Student: An arginine stands among the leucines on a helical face of the target, UPF0122 protein QP433_04025 from Facklamia hominis. What does such a surface ask of an 83-residue minibinder?

The target sequence is MTLEKTVYMNKLLSFYQDLLTEKQQAIMRDYYEEDYSLAEISQNQGISRQGVHDHVRRSEQALLELESVLHLAQKSDQRLANYRHLESIIDRPTEASHLLKQLIQEEMNL

The starting binder is SKKLIIELLDELLEDLESVSEIGAEHGDSDGGDVSDFKREISSNRPSPPNFPDKFPNKKSLKLLIIANRKITTEAIKILLRLL

This is the structural model for those sequences.
């Protein structure tokens, strides 16, 4: 598993994990957030190692399908890039500039 | 800089409309009258195109749409102040 895939899947989970079943959410938190091995997840969740692998792959596919319809991660990335571009060209510290920094922080916490 | 802000506002308004359409298709609209809400439930509205039918938690979808709308609305307010 590459670092890039892990970063992307965690971003999709930040948007969509509540749309997965509770079991899928728990497995995906163990896998992507806690970085547990398949053996550790198998023990924690009471299913076979192959069952864990299958749940992870099905959950990954579900996240990709949700993003292909809703595009929330892509739109968030574009908003963040646009806010940072605006911030870089604003030459005065104003109340609005501080609120723009707040919006950037909120997007990053998604 | 003014041109960029206007372009960003246009993008945010498009995003707001897109998310609102998804929410309306799942039978809930903002500020709805109780009678309008009941009629919406009974109307058999179609699902959005290509939305996976196996995702069981429509309450979570509604909350996601509301949160995205709130973030988008706040960004619009700030960008308007920068004009």
């Amino acid at each position: 598993m590459t670092l890039e895939k892990t970063v992307y899947m965690n971003k999709l989970l930040s948007f969509y994990q509540d749309l997965l079943t509770e079991k899928q959410q728990a497995i995906m938190r163990d896998y992507y957030e806690e970085d547990y091995s398949l053996a550790e997840i198998s023990q924690n969740q009471g299913i076979s190692r192959q069952g864990v692998h299958d749940h992870v792959r099905r959950s990954e596919q579900a996240l990709l399908e949700l993003e292909s319809v809703l595009h929330l991660a892509q739109k968030s990335d574009q908003r963040l890039a646009n806010y940072r571009h605006l911030e870089s060209i604003i030459d005065r510290p104003t109340e609005a500039s501080h609120l723009l920094k707040q919006l950037i922080q909120e997007e990053m916490n998604l | 800089s003014k041109k960029l802000i206007i372009e960003l506002l246009d993008e945010l308004l498009e995003d707001l409309e897109s998310v609102s359409e998804i929410g309306a298709e799942h039978g809930d609209s903002d500020g709805g009258d109780v009678s309008d809400f009941k009629r919406e439930i009974s109307s058999n509205r179609p699902s959005p195109p290509n939305f996976p039918d196996k995702f069981p938690n429509k309450k979570s979808l509604k909350l996601l749409i509301i949160a995205n709308r709130k973030i988008t609305t706040e960004a619009i307010k700030i960008l308007l102040r920068l004009l």

Tutor: Every structure and binding effect we discuss is computed, and none is measured. The starting binder has no reliable placement on the target, and it is our reference until a design improves on it.

Student: What does the binder replacement Leu64Gln do in helix 3?

Tutor: With no settled pose, Leu64 has no contacts to read. The design is predicted to bind worse. It also lacks a pose, so contacts cannot explain the loss.

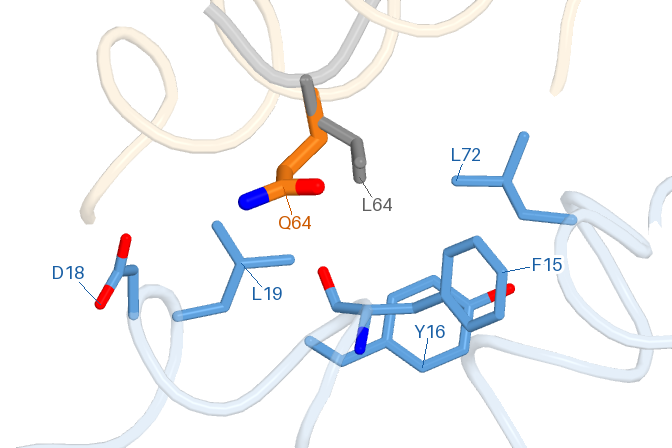
Leu64Gln, with the old side chain gray, the new one orange, and target Phe15, Tyr16, Asp18, Leu19 and Leu72 blue. In every panel, a dashed line is a polar contact in that particular model; the text goes by what most predictions agree on, which may be fewer bonds.

Student: And Asn57Thr, in a binder loop?

Tutor: The partners of Asn57 are equally unknown. This replacement is predicted to be harmful, and the placement stays too uncertain to say why.

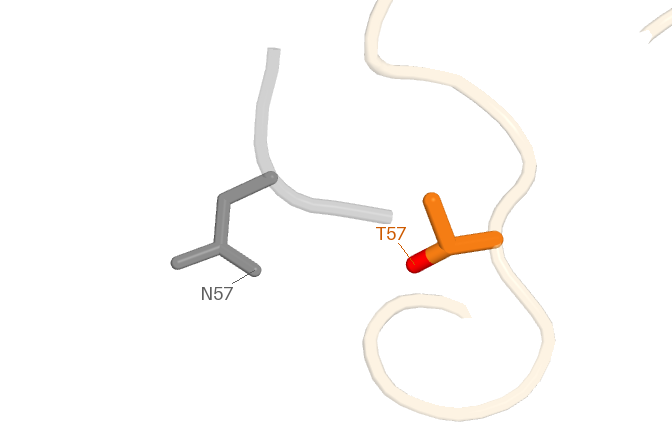
Asn57Thr, with the old binder laid onto the new pose and no target residue near enough to draw.

Student: What about Ile71Lys in helix 3?

Tutor: Ile71 has no assignable contacts either. The design is predicted to bind better and becomes the reference. A pose now emerges, with Lys71 forming a salt bridge to target Glu107. That pairing may help locate the binder, despite the like charge of target Arg79 nearby.

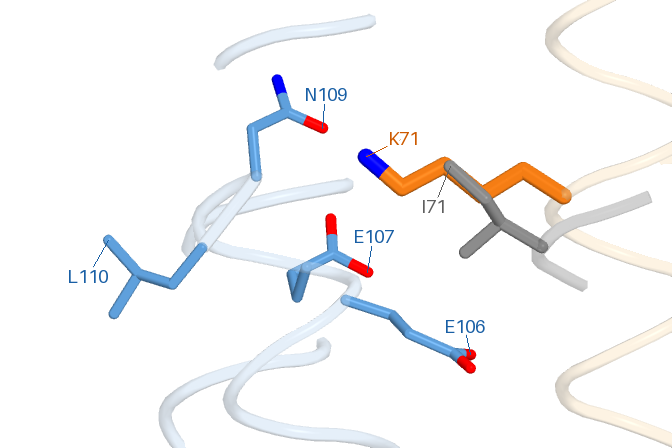
Ile71Lys beside target Glu106, Glu107, Asn109 and Leu110.

Student: How does Pro56Asn+Asn57Glu fare in the loop?

Tutor: Pro56 rests against target Thr21, while Asn57 grazes target Asp18 and Leu19. The pair is predicted to bind worse. Asn56 holds no steady contact, and Glu57 only brushes Leu19. Losing proline's rigidity or bringing an acid near Asp18 could be responsible. Binder Leu79 also loses its packing against target Leu103.

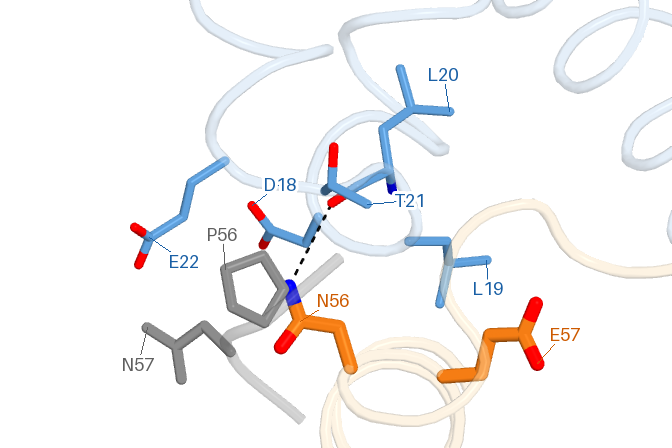
Pro56Asn+Asn57Glu near target Asp18, Leu19 and Thr21, with the old binder laid onto the new pose.

Student: What happens with Asp15Gln in helix 1?

Tutor: Asp15 forms salt bridges with target Lys75 and Arg79. On this reference, the replacement is predicted to be harmful. The pose becomes uncertain, perhaps because the interface at this stage depends on those charge pairs.

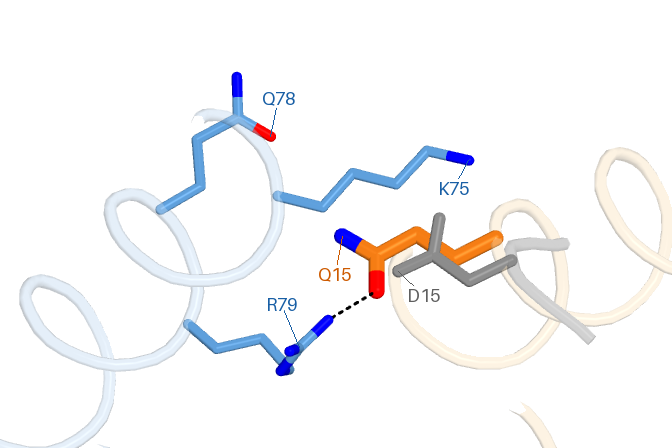
Asp15Gln with target Lys75, Gln78 and Arg79.

Student: And Glu74Asp+Arg81Gln, both in helix 3?

Tutor: Glu74 lies near the like charge of target Glu106, while Arg81 pairs with target Glu95 and leans on Leu99. This design is predicted to bind worse and has no dependable pose. Removing the salt bridge is a plausible cause, though neither replacement is tried alone.

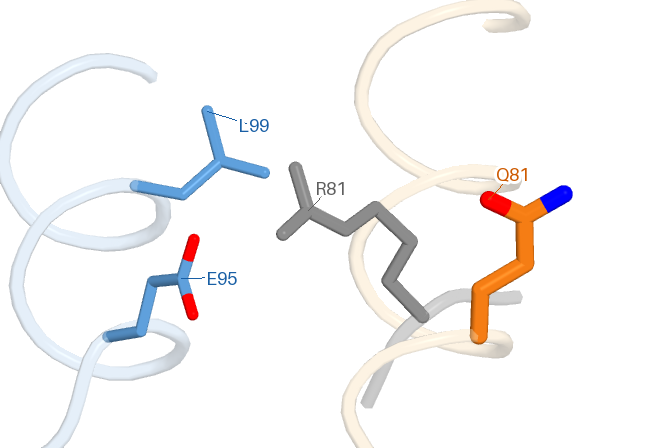
Arg81Gln with target Glu95 and Leu99.

Student: What comes of Leu8Gln+Leu61Glu?

Tutor: Leu8 in helix 1 sits against target Asn82, and Leu61 in helix 3 against target Leu19. The design is predicted to bind far worse, and its placement is lost. Polar side chains may spoil hydrophobic packing at the interface or within the binder, but the blame cannot be divided.

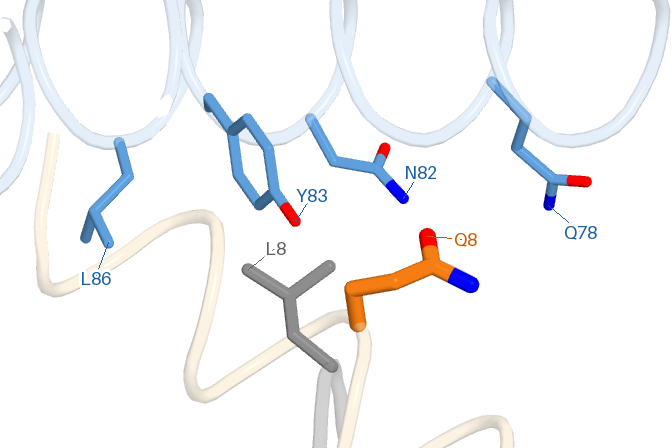
Leu8Gln laid onto the earlier design's pose, with target Gln78, Asn82, Tyr83 and Leu86.

Student: How about Thr72Val in helix 3?

Tutor: Thr72 makes no lasting contact with the target. The replacement is predicted to be helpful and joins the reference. Val72 only skims target Arg79, which explains little. Exchanging a hydroxyl for a methyl may suit a partly buried position.

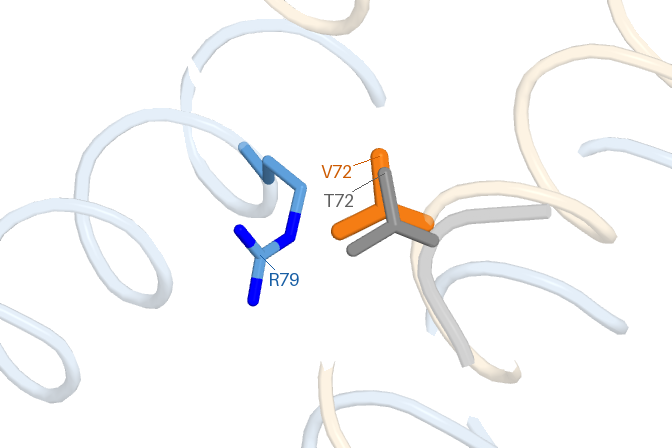
Thr72Val beside target Arg79.

Student: What does Ile5Phe do in helix 1?

Tutor: Ile5 nestles against target Leu86. With phenylalanine, the design is predicted to bind far worse. No reliable pose remains, suggesting that the ring is too bulky for this spot.

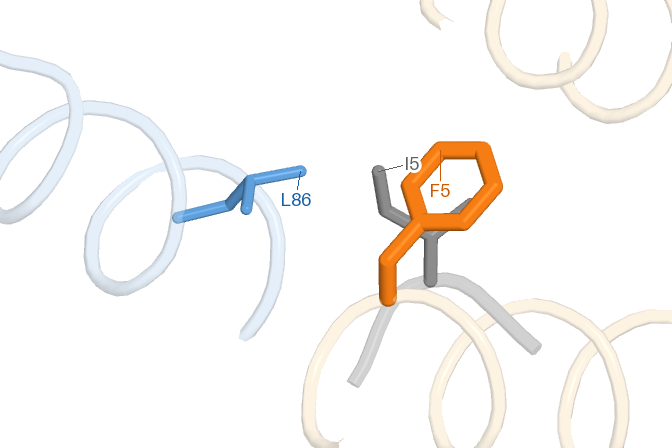
Ile5Phe beside target Leu86.

Student: And Phe37Lys+Phe55Trp?

Tutor: Phe37 in helix 2 has no steady target partner, and Phe55 in the loop lies against target Leu66. Together the replacements are predicted to be harmless, with no real gain, so the reference stays. Lys37 likewise finds no partner, while Trp55 keeps Leu66 and adds target Glu65. There seems to be room for a larger ring here.

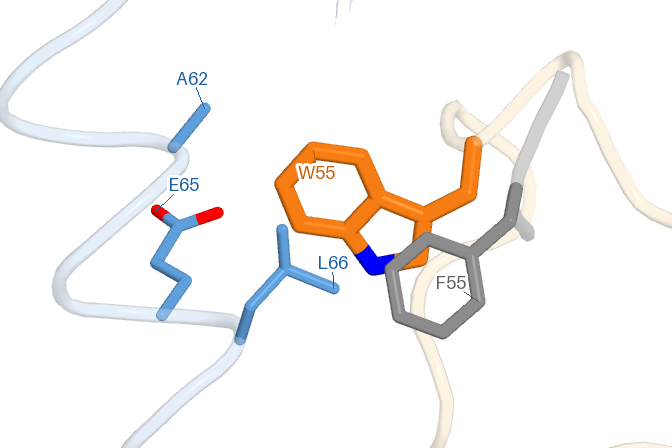
Phe55Trp with target Ala62, Glu65 and Leu66.

Student: What about Ile5Tyr?

Tutor: This again removes the isoleucine against target Leu86, and it is predicted to be very harmful. The pose is lost, as with phenylalanine, which points to ring size or shape more than to tyrosine's hydroxyl.

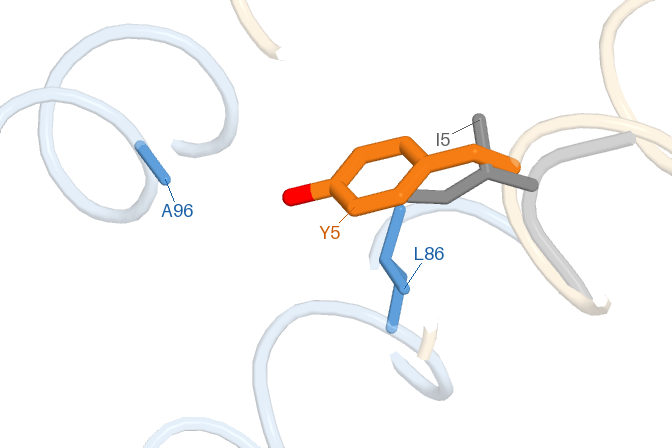
Ile5Tyr with target Leu86 and Ala96.

Student: How does Ile22Leu compare, further along helix 1?

Tutor: Ile22 contacts target Leu70. The design is predicted to bind about as well as the reference and is not carried forward. Leu22 keeps that contact, so either branching pattern appears to serve.

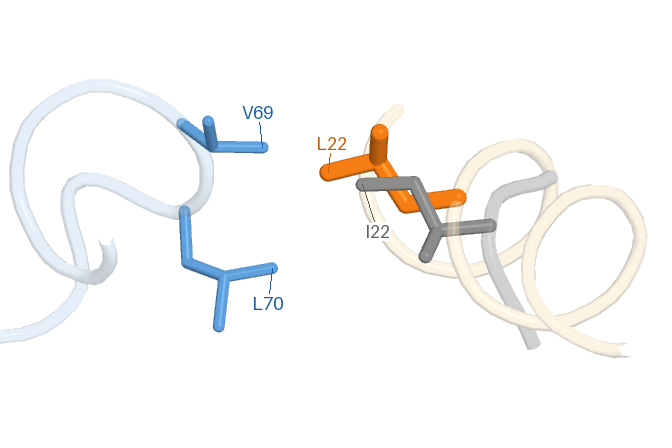
Ile22Leu with target Val69 and Leu70.

Student: And Phe51Ile in the loop?

Tutor: Phe51 covers target Leu66, Val69 and Leu70. Predicted binding is essentially unchanged, and the reference keeps phenylalanine. Ile51 retains only Leu70, suggesting that full coverage of this patch is dispensable.

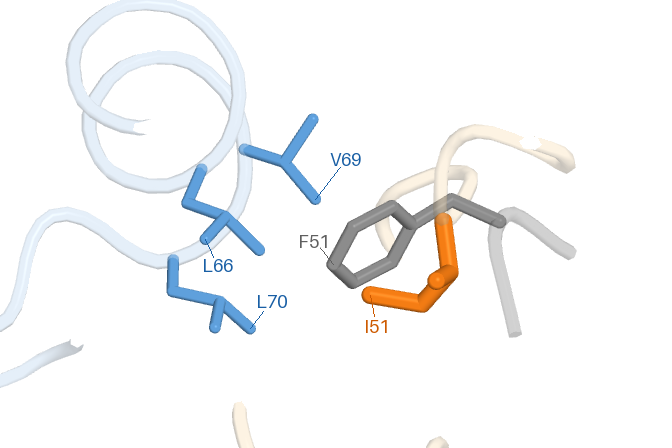
Phe51Ile with target Leu66, Val69 and Leu70.

Student: What happens with Asp15Gln+Ala75Gly?

Tutor: Asp15 has its salt bridges to target Lys75 and Arg79, and binder Ala75 in helix 3 lightly touches target Tyr83 and Leu103. The design is predicted to bind better and becomes the reference. Gln15 lies against both basic residues and hydrogen bonds to Arg79, while Gly75 keeps the faint contacts. Binder Leu8 now reaches target Leu86. Binder Lys71 leaves the vicinity of Arg79 and trades its salt bridge for hydrogen bonds to target Asn109 and the Glu107 backbone.

Asp15Gln alone is predicted to be harmful on the earlier reference, so context seems to matter. Glycine may let the helices settle differently, but Val72 is also present now, and neither replacement earns sole credit.

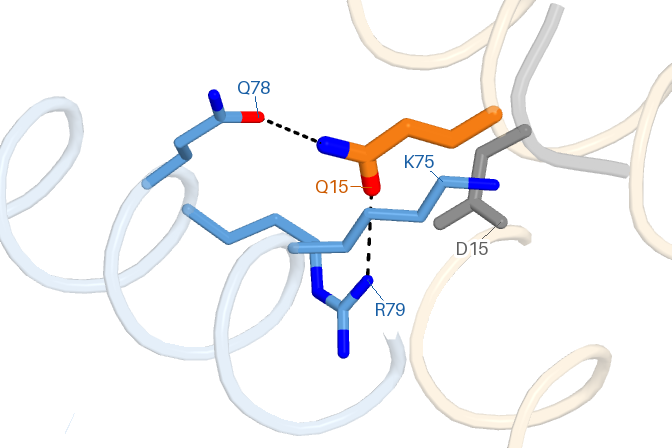
Asp15Gln among target Lys75, Gln78 and Arg79.

Student: What about Asn68Glu+Leu82Met in helix 3?

Tutor: Asn68 rests on target Leu72, and Leu82 on target Ala96. The pair is predicted to be helpful, and both enter the reference. Glu68 keeps Leu72 and adds a salt bridge to target Arg79, while Met82 reaches target Leu86, Ile90, Ala96 and Leu100. Charge pairing, a flexible side chain filling a hydrophobic hollow, or both may explain the gain. It comes even though binder Lys71 loses its hydrogen bonds and binder Arg81 its contact with target Leu99.

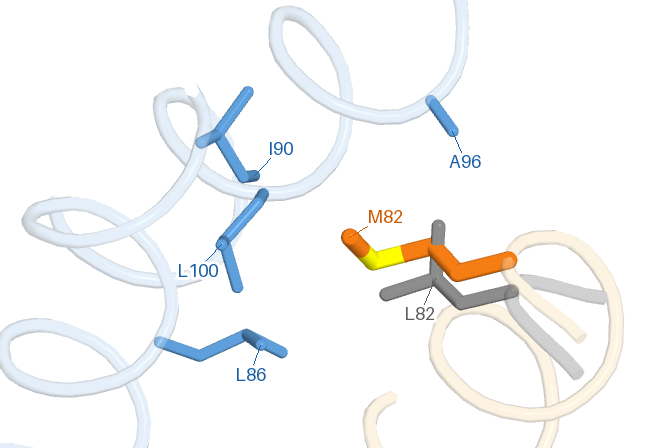
Leu82Met with target Leu86, Ile90, Ala96 and Leu100.

Student: How does Ile5Val+Leu79Met fare?

Tutor: Ile5 presses against target Leu86, which Leu79 in helix 3 only grazes. The design is predicted to bind about the same, so the reference stands. Val5 keeps its contact, and Met79 meets target Tyr83 and Leu86. Binder Leu12 gains Tyr83, while binder Phe51 loses target Val69. These shifts may offset one another, and valine apparently fits where rings do not.

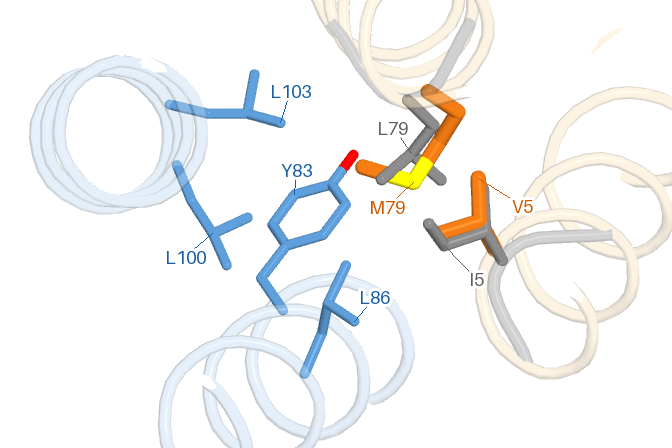
Ile5Val+Leu79Met with target Tyr83, Leu86, Leu100 and Leu103.

Student: And Asp30Glu, in a loop?

Tutor: Asp30 has no stable contact with the target. The replacement is predicted to be harmless but is not kept. Glu30 finds no partner either, and the charge is conserved, which probably explains the indifference.

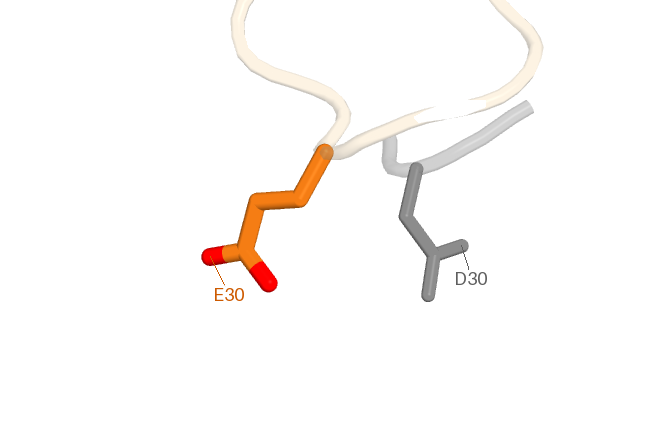
Asp30Glu, with no target residue near enough to draw.

Student: Which design is best overall?

Tutor: The one carrying Asp15Gln+Asn68Glu+Ile71Lys+Thr72Val+Ala75Gly+Leu82Met. It is predicted to bind far better than the start, with a confidently modelled interface.

Its sequence is SKKLIIELLDELLEQLESVSEIGAEHGDSDGGDVSDFKREISSNRPSPPNFPDKFPNKKSLKLLIIAERKKVTEGIKILLRML

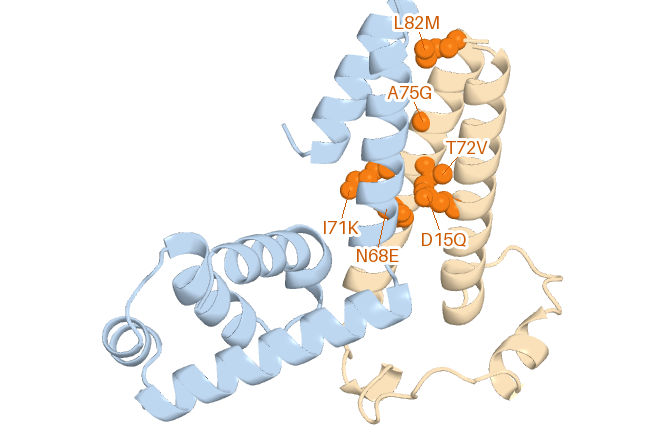
The final complex, with the target pale blue, the binder pale orange and side chains that differ from the start as orange spheres.

Student: So what does this target want from a binder?

Tutor: The predictions favor aliphatic side chains around target Leu86, supplied by binder Leu4, Ile5, Leu8 and Met82, with binder Ile78 against target Leu99 and Leu103. Binder Ile22, Phe51 and Phe55 cover a more forgiving hydrophobic patch at target Leu66, Val69 and Leu70, and binder Leu64 meets target Tyr16 and Leu72.

Between these patches, they favor polar partners for target Arg79: a hydrogen bond from binder Gln15 and a salt bridge from binder Glu68, with the nonpolar Val72 alongside. At the edges, binder Arg81 and Lys54 pair with target Glu95 and Glu65, respectively.

They disfavor aromatic rings at binder position 5, glutamine at 64, polar residues at 8 and 61 together, the loop replacements tried at 56 and 57, and Glu74Asp+Arg81Gln. Gln15 is favored only in company with other replacements, so a salt bridge should be traded away with the surrounding packing in mind.